Researcher: The target is a DoxX family protein from Flavobacterium, possibly just one domain of it.

Its sequence is: MKKILSFFTGSINSNEIYIEIIYLLFRIHVGFTIAFGAGLSKVFHKIDEKGTEDWANLAFGVPEWFVKQVGEIGFNFPSPTFWAYAATYGEFIGGLLIIFGLFTRISALQLAFQFFVISFIWYDNPEFITGMYFQQLYFFCFLIIFGFGSGKLSLDYFMQLQKKSSN

The starting design, an 81-residue minibinder, is: DEEEEEMTPEEVKEEIKEQIEILKEVVKIAEEAAKKLKEKIKSLEPDGDSDNLKYLLMQLLKLMFTIAVMEMTIGMMKAQL

Structure prediction before any mutation:
Amino acid sequence: MKKILSFFTGSINSNEIYIEIIYLLFRIHVGFTIAFGAGLSKVFHKIDEKGTEDWANLAFGVPEWFVKQVGEIGFNFPSPTFWAYAATYGEFIGGLLIIFGLFTRISALQLAFQFFVISFIWYDNPEFITGMYFQQLYFFCFLIIFGFGSGKLSLDYFMQLQKKSSN
Amino acid sequence: DEEEEEMTPEEVKEEIKEQIEILKEVVKIAEEAAKKLKEKIKSLEPDGDSDNLKYLLMQLLKLMFTIAVMEMTIGMMKAQL
Repeated sequence: MKKILSFFTGSINSNEIYIEIIYLLFRIHVGFTIAFGAGLSKVFHKIDEKGTEDWANLAFGVPEWFVKQVGEIGFNFPSPTFWAYAATYGEFIGGLLIIFGLFTRISALQLAFQFFVISFIWYDNPEFITGMYFQQLYFFCFLIIFGFGSGKLSLDYFMQLQKKSSN
Repeated sequence: DEEEEEMTPEEVKEEIKEQIEILKEVVKIAEEAAKKLKEKIKSLEPDGDSDNLKYLLMQLLKLMFTIAVMEMTIGMMKAQL
């Protein structure tokens, strides 16, 4: 149990601070893009298919089209609505967690799962090489974050240091 | 858990102090970039290209998150000294 917890809160670290800064910039870009580009737009979504961009046409929750698509690919137990909320808030909250480097590996793992589904399961007949390019890129971005963990410039790392110093 | 190198508590504190100073310099650069970006946003005409304004605002927000995480990290590093 301690080995499992240590893995999910740990990271593979560099002794070079410039590498850690570059990794931070990578995490922030990926996390920001997913939280605000994918997650937030589902949390505050347009009321109709042709909706305007003004605030009067936004609804809070998950879009009906997303609930339907989640159910169609097989996520029905306990309900497609449950999985639509889990995926939507997994993107928004998970992206924010990656930005701050908090619970980084678990957040990256669940986002990697989402982008695996998007990249390889969700759409029929994608082009072999050109199809789902960005979705596959994000899948591997989250695998990288899962593999390396949070890095030194993160909340996970400093919680790990506090545990070691208190012993 | 990866193999740890043997460092004394004093060597760890000196490394943390060095990293703090490097992060402070990066924060200064990022804050200057944010100031310039805010000035560029203010110079745009109100009826100008709204997509360009939205893009610049999103880049400013991303930069502000970067600064916030670095400032948090500096604060937490100081607490370890």

What is the site like?

Modeller: It is a mostly hydrophobic helical surface, including the target's Phe32, Phe36, Phe100 and Phe158, with polar groups at His29 and in the loop from Lys152 to Ser154. All the structures and binding effects we discuss are computed, not measured.

Researcher: What does tyrosine in place of the binder's Met72 do? That methionine, in the second helix, rests against the target's Phe100 and Leu155.

Modeller: The predicted effect is negative, so the starting design remains the current lead. Tyrosine keeps the Leu155 contact but loses Phe100. A flexible side chain probably fits between them better than a rigid ring.

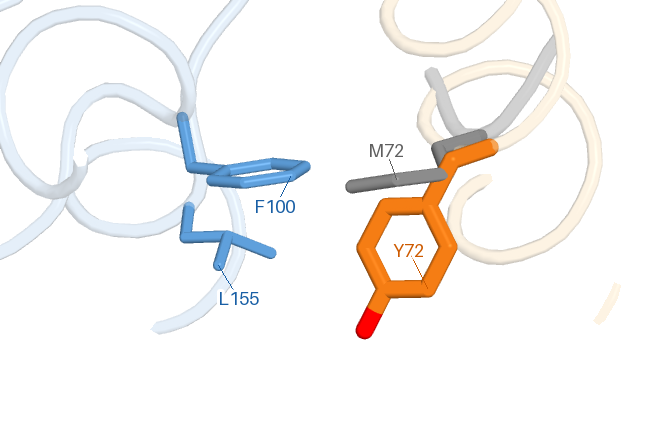
Tyrosine (orange) in place of the binder's Met72 (gray), with target residues Phe100 and Leu155 (blue). Dashes in these pictures mark polar contacts in a single prediction; only those that persist from model to model count as bonds in the text.

Researcher: And alanine in place of Met77, which touches the target's Phe158 from the same helix?

Modeller: This candidate is predicted to be neutral and is not kept. Alanine still reaches Phe158, but the binder shifts. Its Met7 and Val12 meet the target's Leu161, while Leu61, Met72 and Met76 give up contacts. The gains may offset the losses.

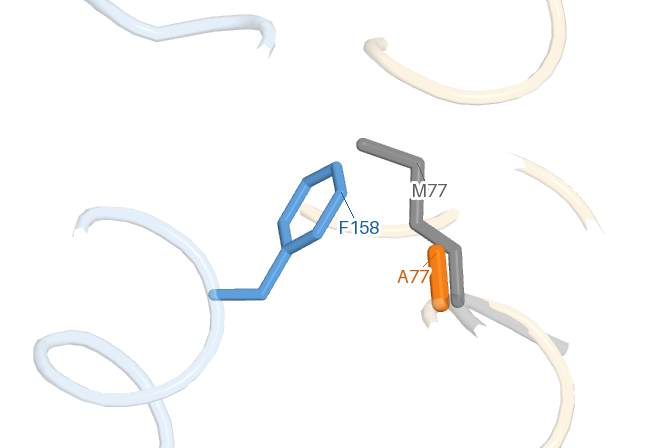
Alanine in place of Met77 beside the target's Phe158, with the old binder overlaid on the new pose.

Researcher: Thr73, also in the second helix, lies against the target's Leu153. What about asparagine in its place?

Modeller: The predicted effect is strongly positive, and this becomes the current lead. Asparagine stays against Leu153 and adds a hydrogen bond to the backbone of the target's Ser154. Elsewhere, the binder's Leu61 picks up the target's Phe36. The short amide seems to have a suitable reach and shape for pairing with the loop.

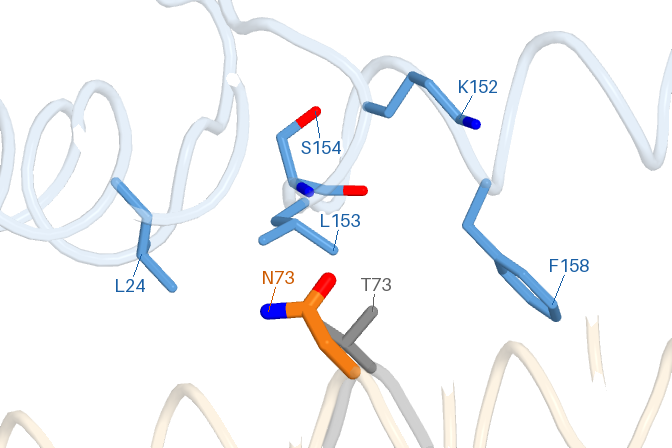
Asparagine in place of Thr73, with the target's Lys152, Leu153 and Ser154.

Researcher: Suppose we have tryptophan in place of Asn73, the residue touching the target's Leu153 and bonding to Ser154?

Modeller: That has a large negative predicted effect, so asparagine stays. Tryptophan touches the target's Phe100, Leu153, Ser154 and Leu155, but the hydrogen bond is gone and the binder sits differently. The bulky ring probably cannot fit the earlier arrangement.

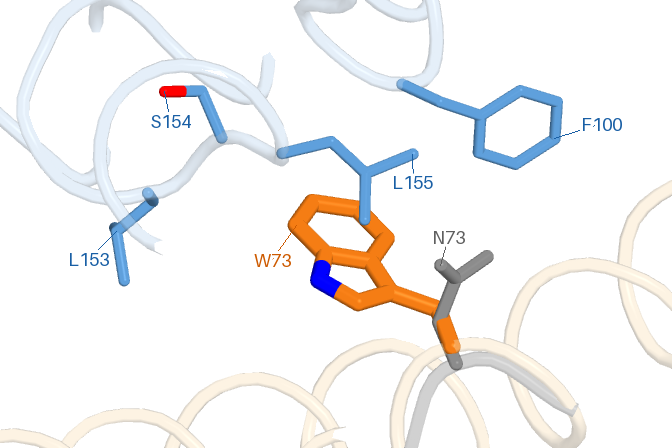
Tryptophan in place of Asn73 among the target's Phe100, Leu153, Ser154 and Leu155, with the old binder overlaid on the new pose.

Researcher: How does tyrosine fare in place of Asn73, against that same target loop?

Modeller: It comes out negative in the prediction and is dropped. Tyrosine contacts the target's Leu24, Leu153 and Ser154, and bonds to the backbone of Phe100 and Leu153 instead of Ser154. The binder's Val26 gains the target's Ile21, while its Leu61 loses Phe36. Apparently these other backbone bonds do not make up for asparagine's compact fit.

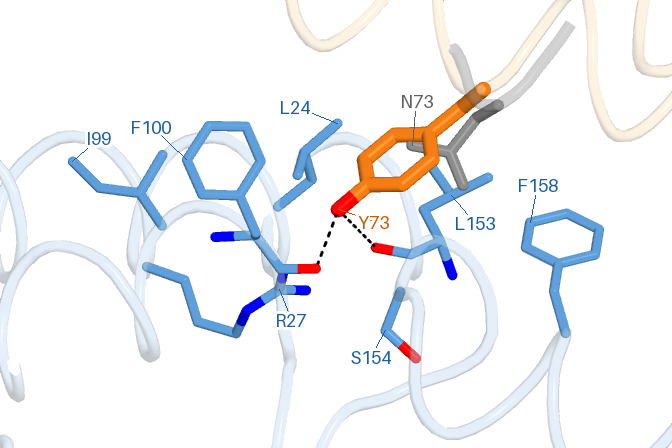
Tyrosine in place of Asn73, with the target's Leu24, Phe100, Leu153 and Ser154.

Researcher: Earlier in that helix, Lys62 hydrogen-bonds to the target's His29 and leans on Phe32. What happens with glutamate in its place?

Modeller: The replacement is predicted to be positive, and it joins Asn73 in the current lead. Glutamate preserves those interactions and also nestles against His29. Histidine can donate or accept hydrogen bonds, and this one may pair better with a carboxylate acceptor than with lysine's positively charged donor.

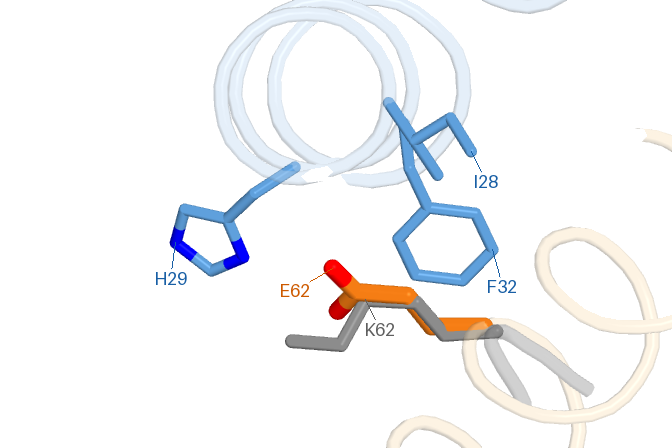
Glutamate in place of Lys62, near the target's Ile28, His29 and Phe32.

Researcher: What about proline in place of Asn73, where the amide meets the target's Leu153 and Ser154?

Modeller: The prediction is strongly negative, leaving the current lead as it is. Proline touches the target's Leu153 and Phe158 without bonding to the loop. The binder's Met76 and Gln80 also lose the target's Leu155 and Leu161, respectively. Proline has no polar side chain and may distort the helix too.

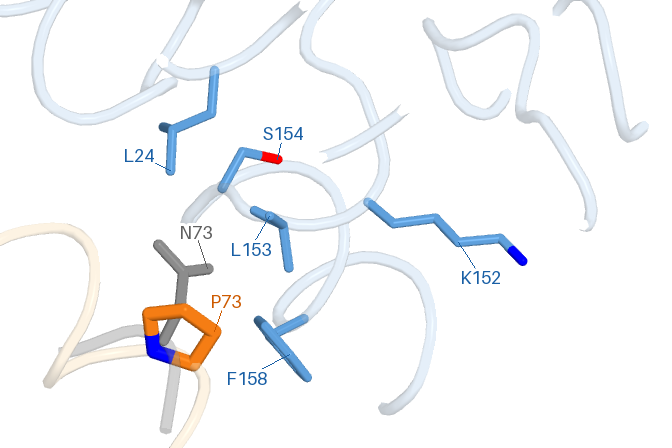
Proline in place of Asn73, with the target's Leu153, Ser154 and Phe158.

Researcher: In the binder's first helix, Gln19 contacts the target's Ile17. Does glutamate in its place matter?

Modeller: The predicted effect is neutral, so glutamine remains. Glutamate touches Ile17 as well, suggesting that this contact depends more on their shared shape than on charge.

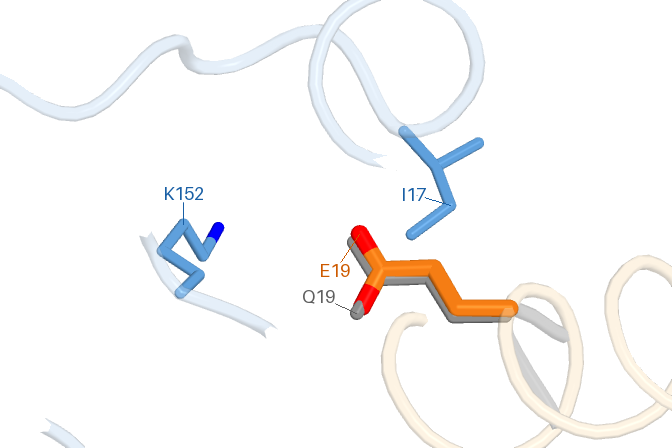
Glutamate in place of Gln19, with the target's Ile17 and Lys152.

Researcher: And glutamine in place of Asn73, the partner of the target's Leu153 and Ser154?

Modeller: Here the predicted effect is negative, and asparagine is retained. Glutamine touches both residues and still bonds to the Ser154 backbone, but the binder's Leu23 loses the target's Leu153. The extra methylene probably disturbs the surrounding fit, so length seems to matter alongside the bond.

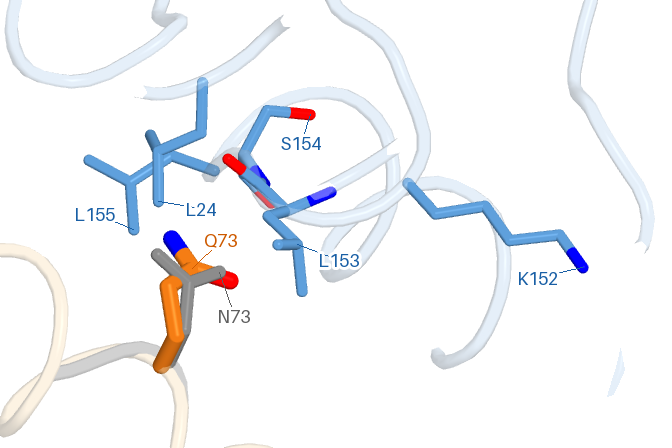
Glutamine in place of Asn73, beside the target's Leu153, Ser154 and Leu155.

Researcher: Glu3 sits in a loop near the binder's amino terminus, with no lasting target contact. What does proline do in its place?

Modeller: The prediction is essentially unchanged, and the candidate is set aside. Proline makes no stable contact either. The binder's distant Gln80 loses the target's Leu161, for no evident reason.

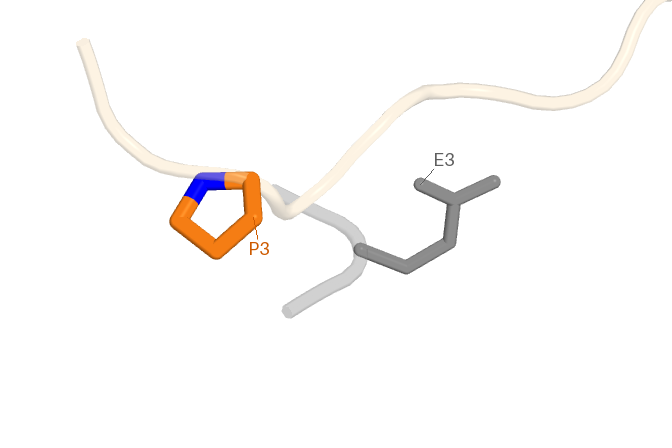
Proline in place of Glu3, with the old binder overlaid on the new pose and no target residue near enough to draw.

Researcher: What about serine in place of the binder's Asp1, which has no regular partner on the target?

Modeller: That is neutral in the prediction, so aspartate stays. Serine also finds no steady partner, and this tip of the chain probably contributes little.

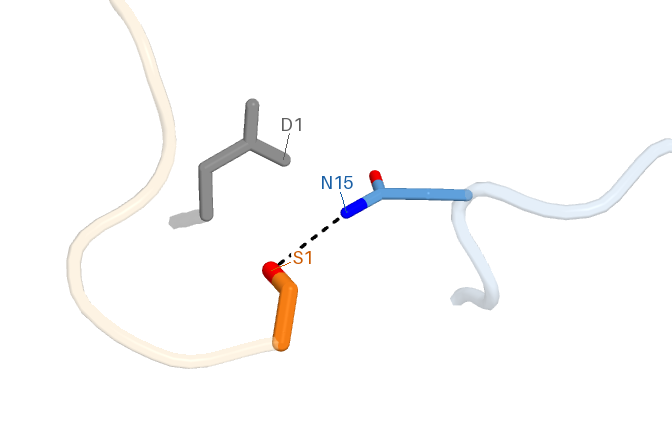
Serine in place of Asp1, with the target's Asn15 and the old binder overlaid on the new pose.

Researcher: And alanine in place of Leu44, a binder loop residue with no persistent hold on the target?

Modeller: A neutral predicted effect leaves the current lead standing. Alanine likewise stays off the interface, which may be why the smaller side chain is tolerated.

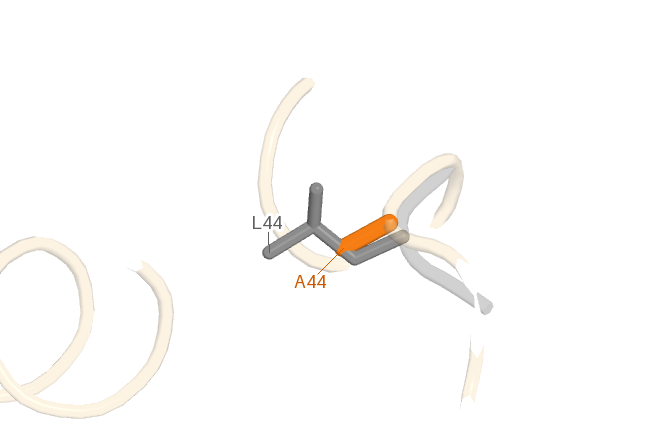
Alanine in place of Leu44, with no target residue near enough to draw.

Researcher: Phe65, in the second helix, sits among the target's Phe32, Phe36, Ile99 and Phe100. What follows from arginine in its place?

Modeller: The predicted effect is strongly negative, and phenylalanine is kept. The binder can no longer be placed reliably, so its contacts are unknown. The likely cause is trading a well-packed aromatic ring for a charge that is costly to bury among hydrophobic groups.

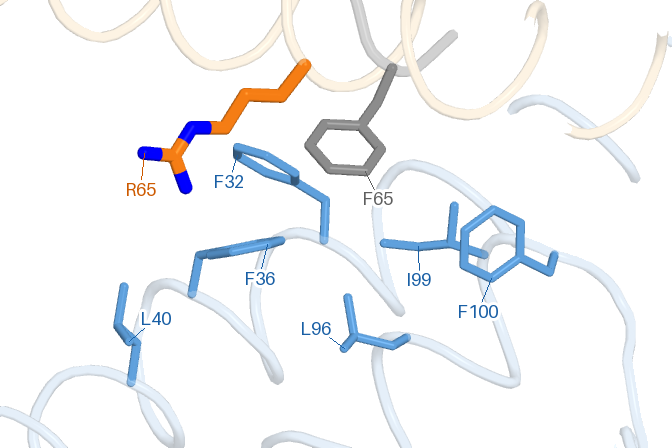
Arginine in place of Phe65, with the target's Phe32, Phe36, Ile99 and Phe100.

Researcher: A helical turn away, Leu61 lies against the target's Phe32 and Phe36. How about methionine in its place?

Modeller: This replacement is predicted to be neutral and is not carried forward. Methionine reaches the same rings, so either hydrophobic chain appears adequate.

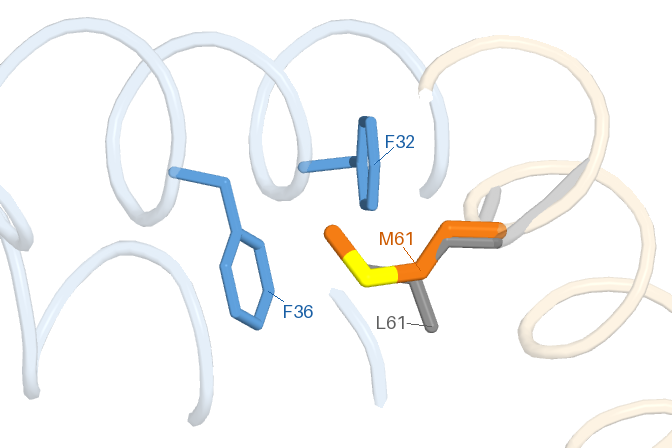
Methionine in place of Leu61, beside the target's Phe32 and Phe36.

Researcher: What of isoleucine in place of Leu23, which meets the target's Ile21 and Leu153 from the first helix?

Modeller: Its predicted effect is neutral, so leucine stays. Isoleucine holds the same contacts, while the binder's Val26 gains the target's Ile21 and its Gln80 loses Leu161. The two isomers seem to fill this space about equally well.

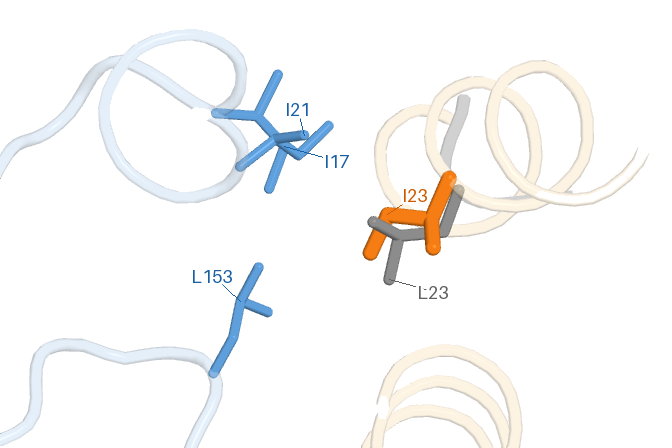
Isoleucine in place of Leu23, with the target's Ile17, Ile21 and Leu153.

Researcher: Which design is best overall?

Modeller: It is the one with asparagine in place of Thr73 and glutamate in place of Lys62. Their combined predicted effect is strongly positive relative to the start, and the interface is modelled with confidence.

Its sequence is: DEEEEEMTPEEVKEEIKEQIEILKEVVKIAEEAAKKLKEKIKSLEPDGDSDNLKYLLMQLLELMFTIAVMEMNIGMMKAQL

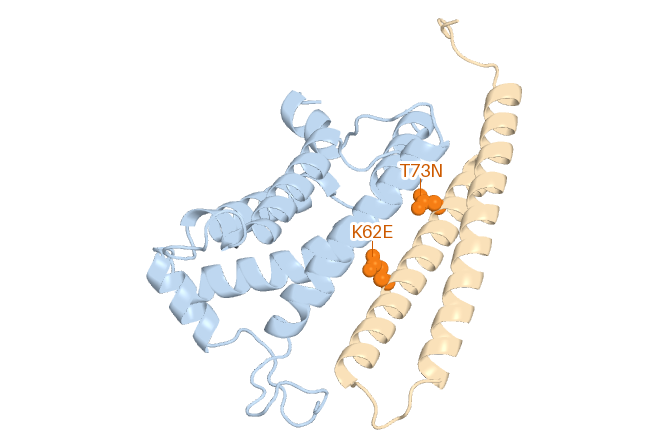
The final complex, with the target pale blue, the binder pale orange and its Glu62 and Asn73 side chains as orange spheres.

Researcher: So what does this target want from a binder?

Modeller: The predictions favor a hydrophobic helical face with well-placed polar groups. The binder's second helix carries most of the interface. Its aromatic Phe65 sits among the target's Phe32, Phe36, Ile99 and Phe100, flanked by its own nonpolar Met58, Leu61 and Val69. Its Met72 and Met76 extend that face to the target's Leu155 and Phe158, and Leu23 adds hydrophobic support from the first helix.

For polar partners, the predictions prefer asparagine at binder position 73, bonding to the target's Ser154 backbone, and glutamate at 62, facing the target's His29. They argue against longer side chains, bulky rings or proline at 73, tyrosine at 72 and arginine at 65. The conservative replacements at binder positions 19, 23 and 61, and those in its loops, make little predicted difference.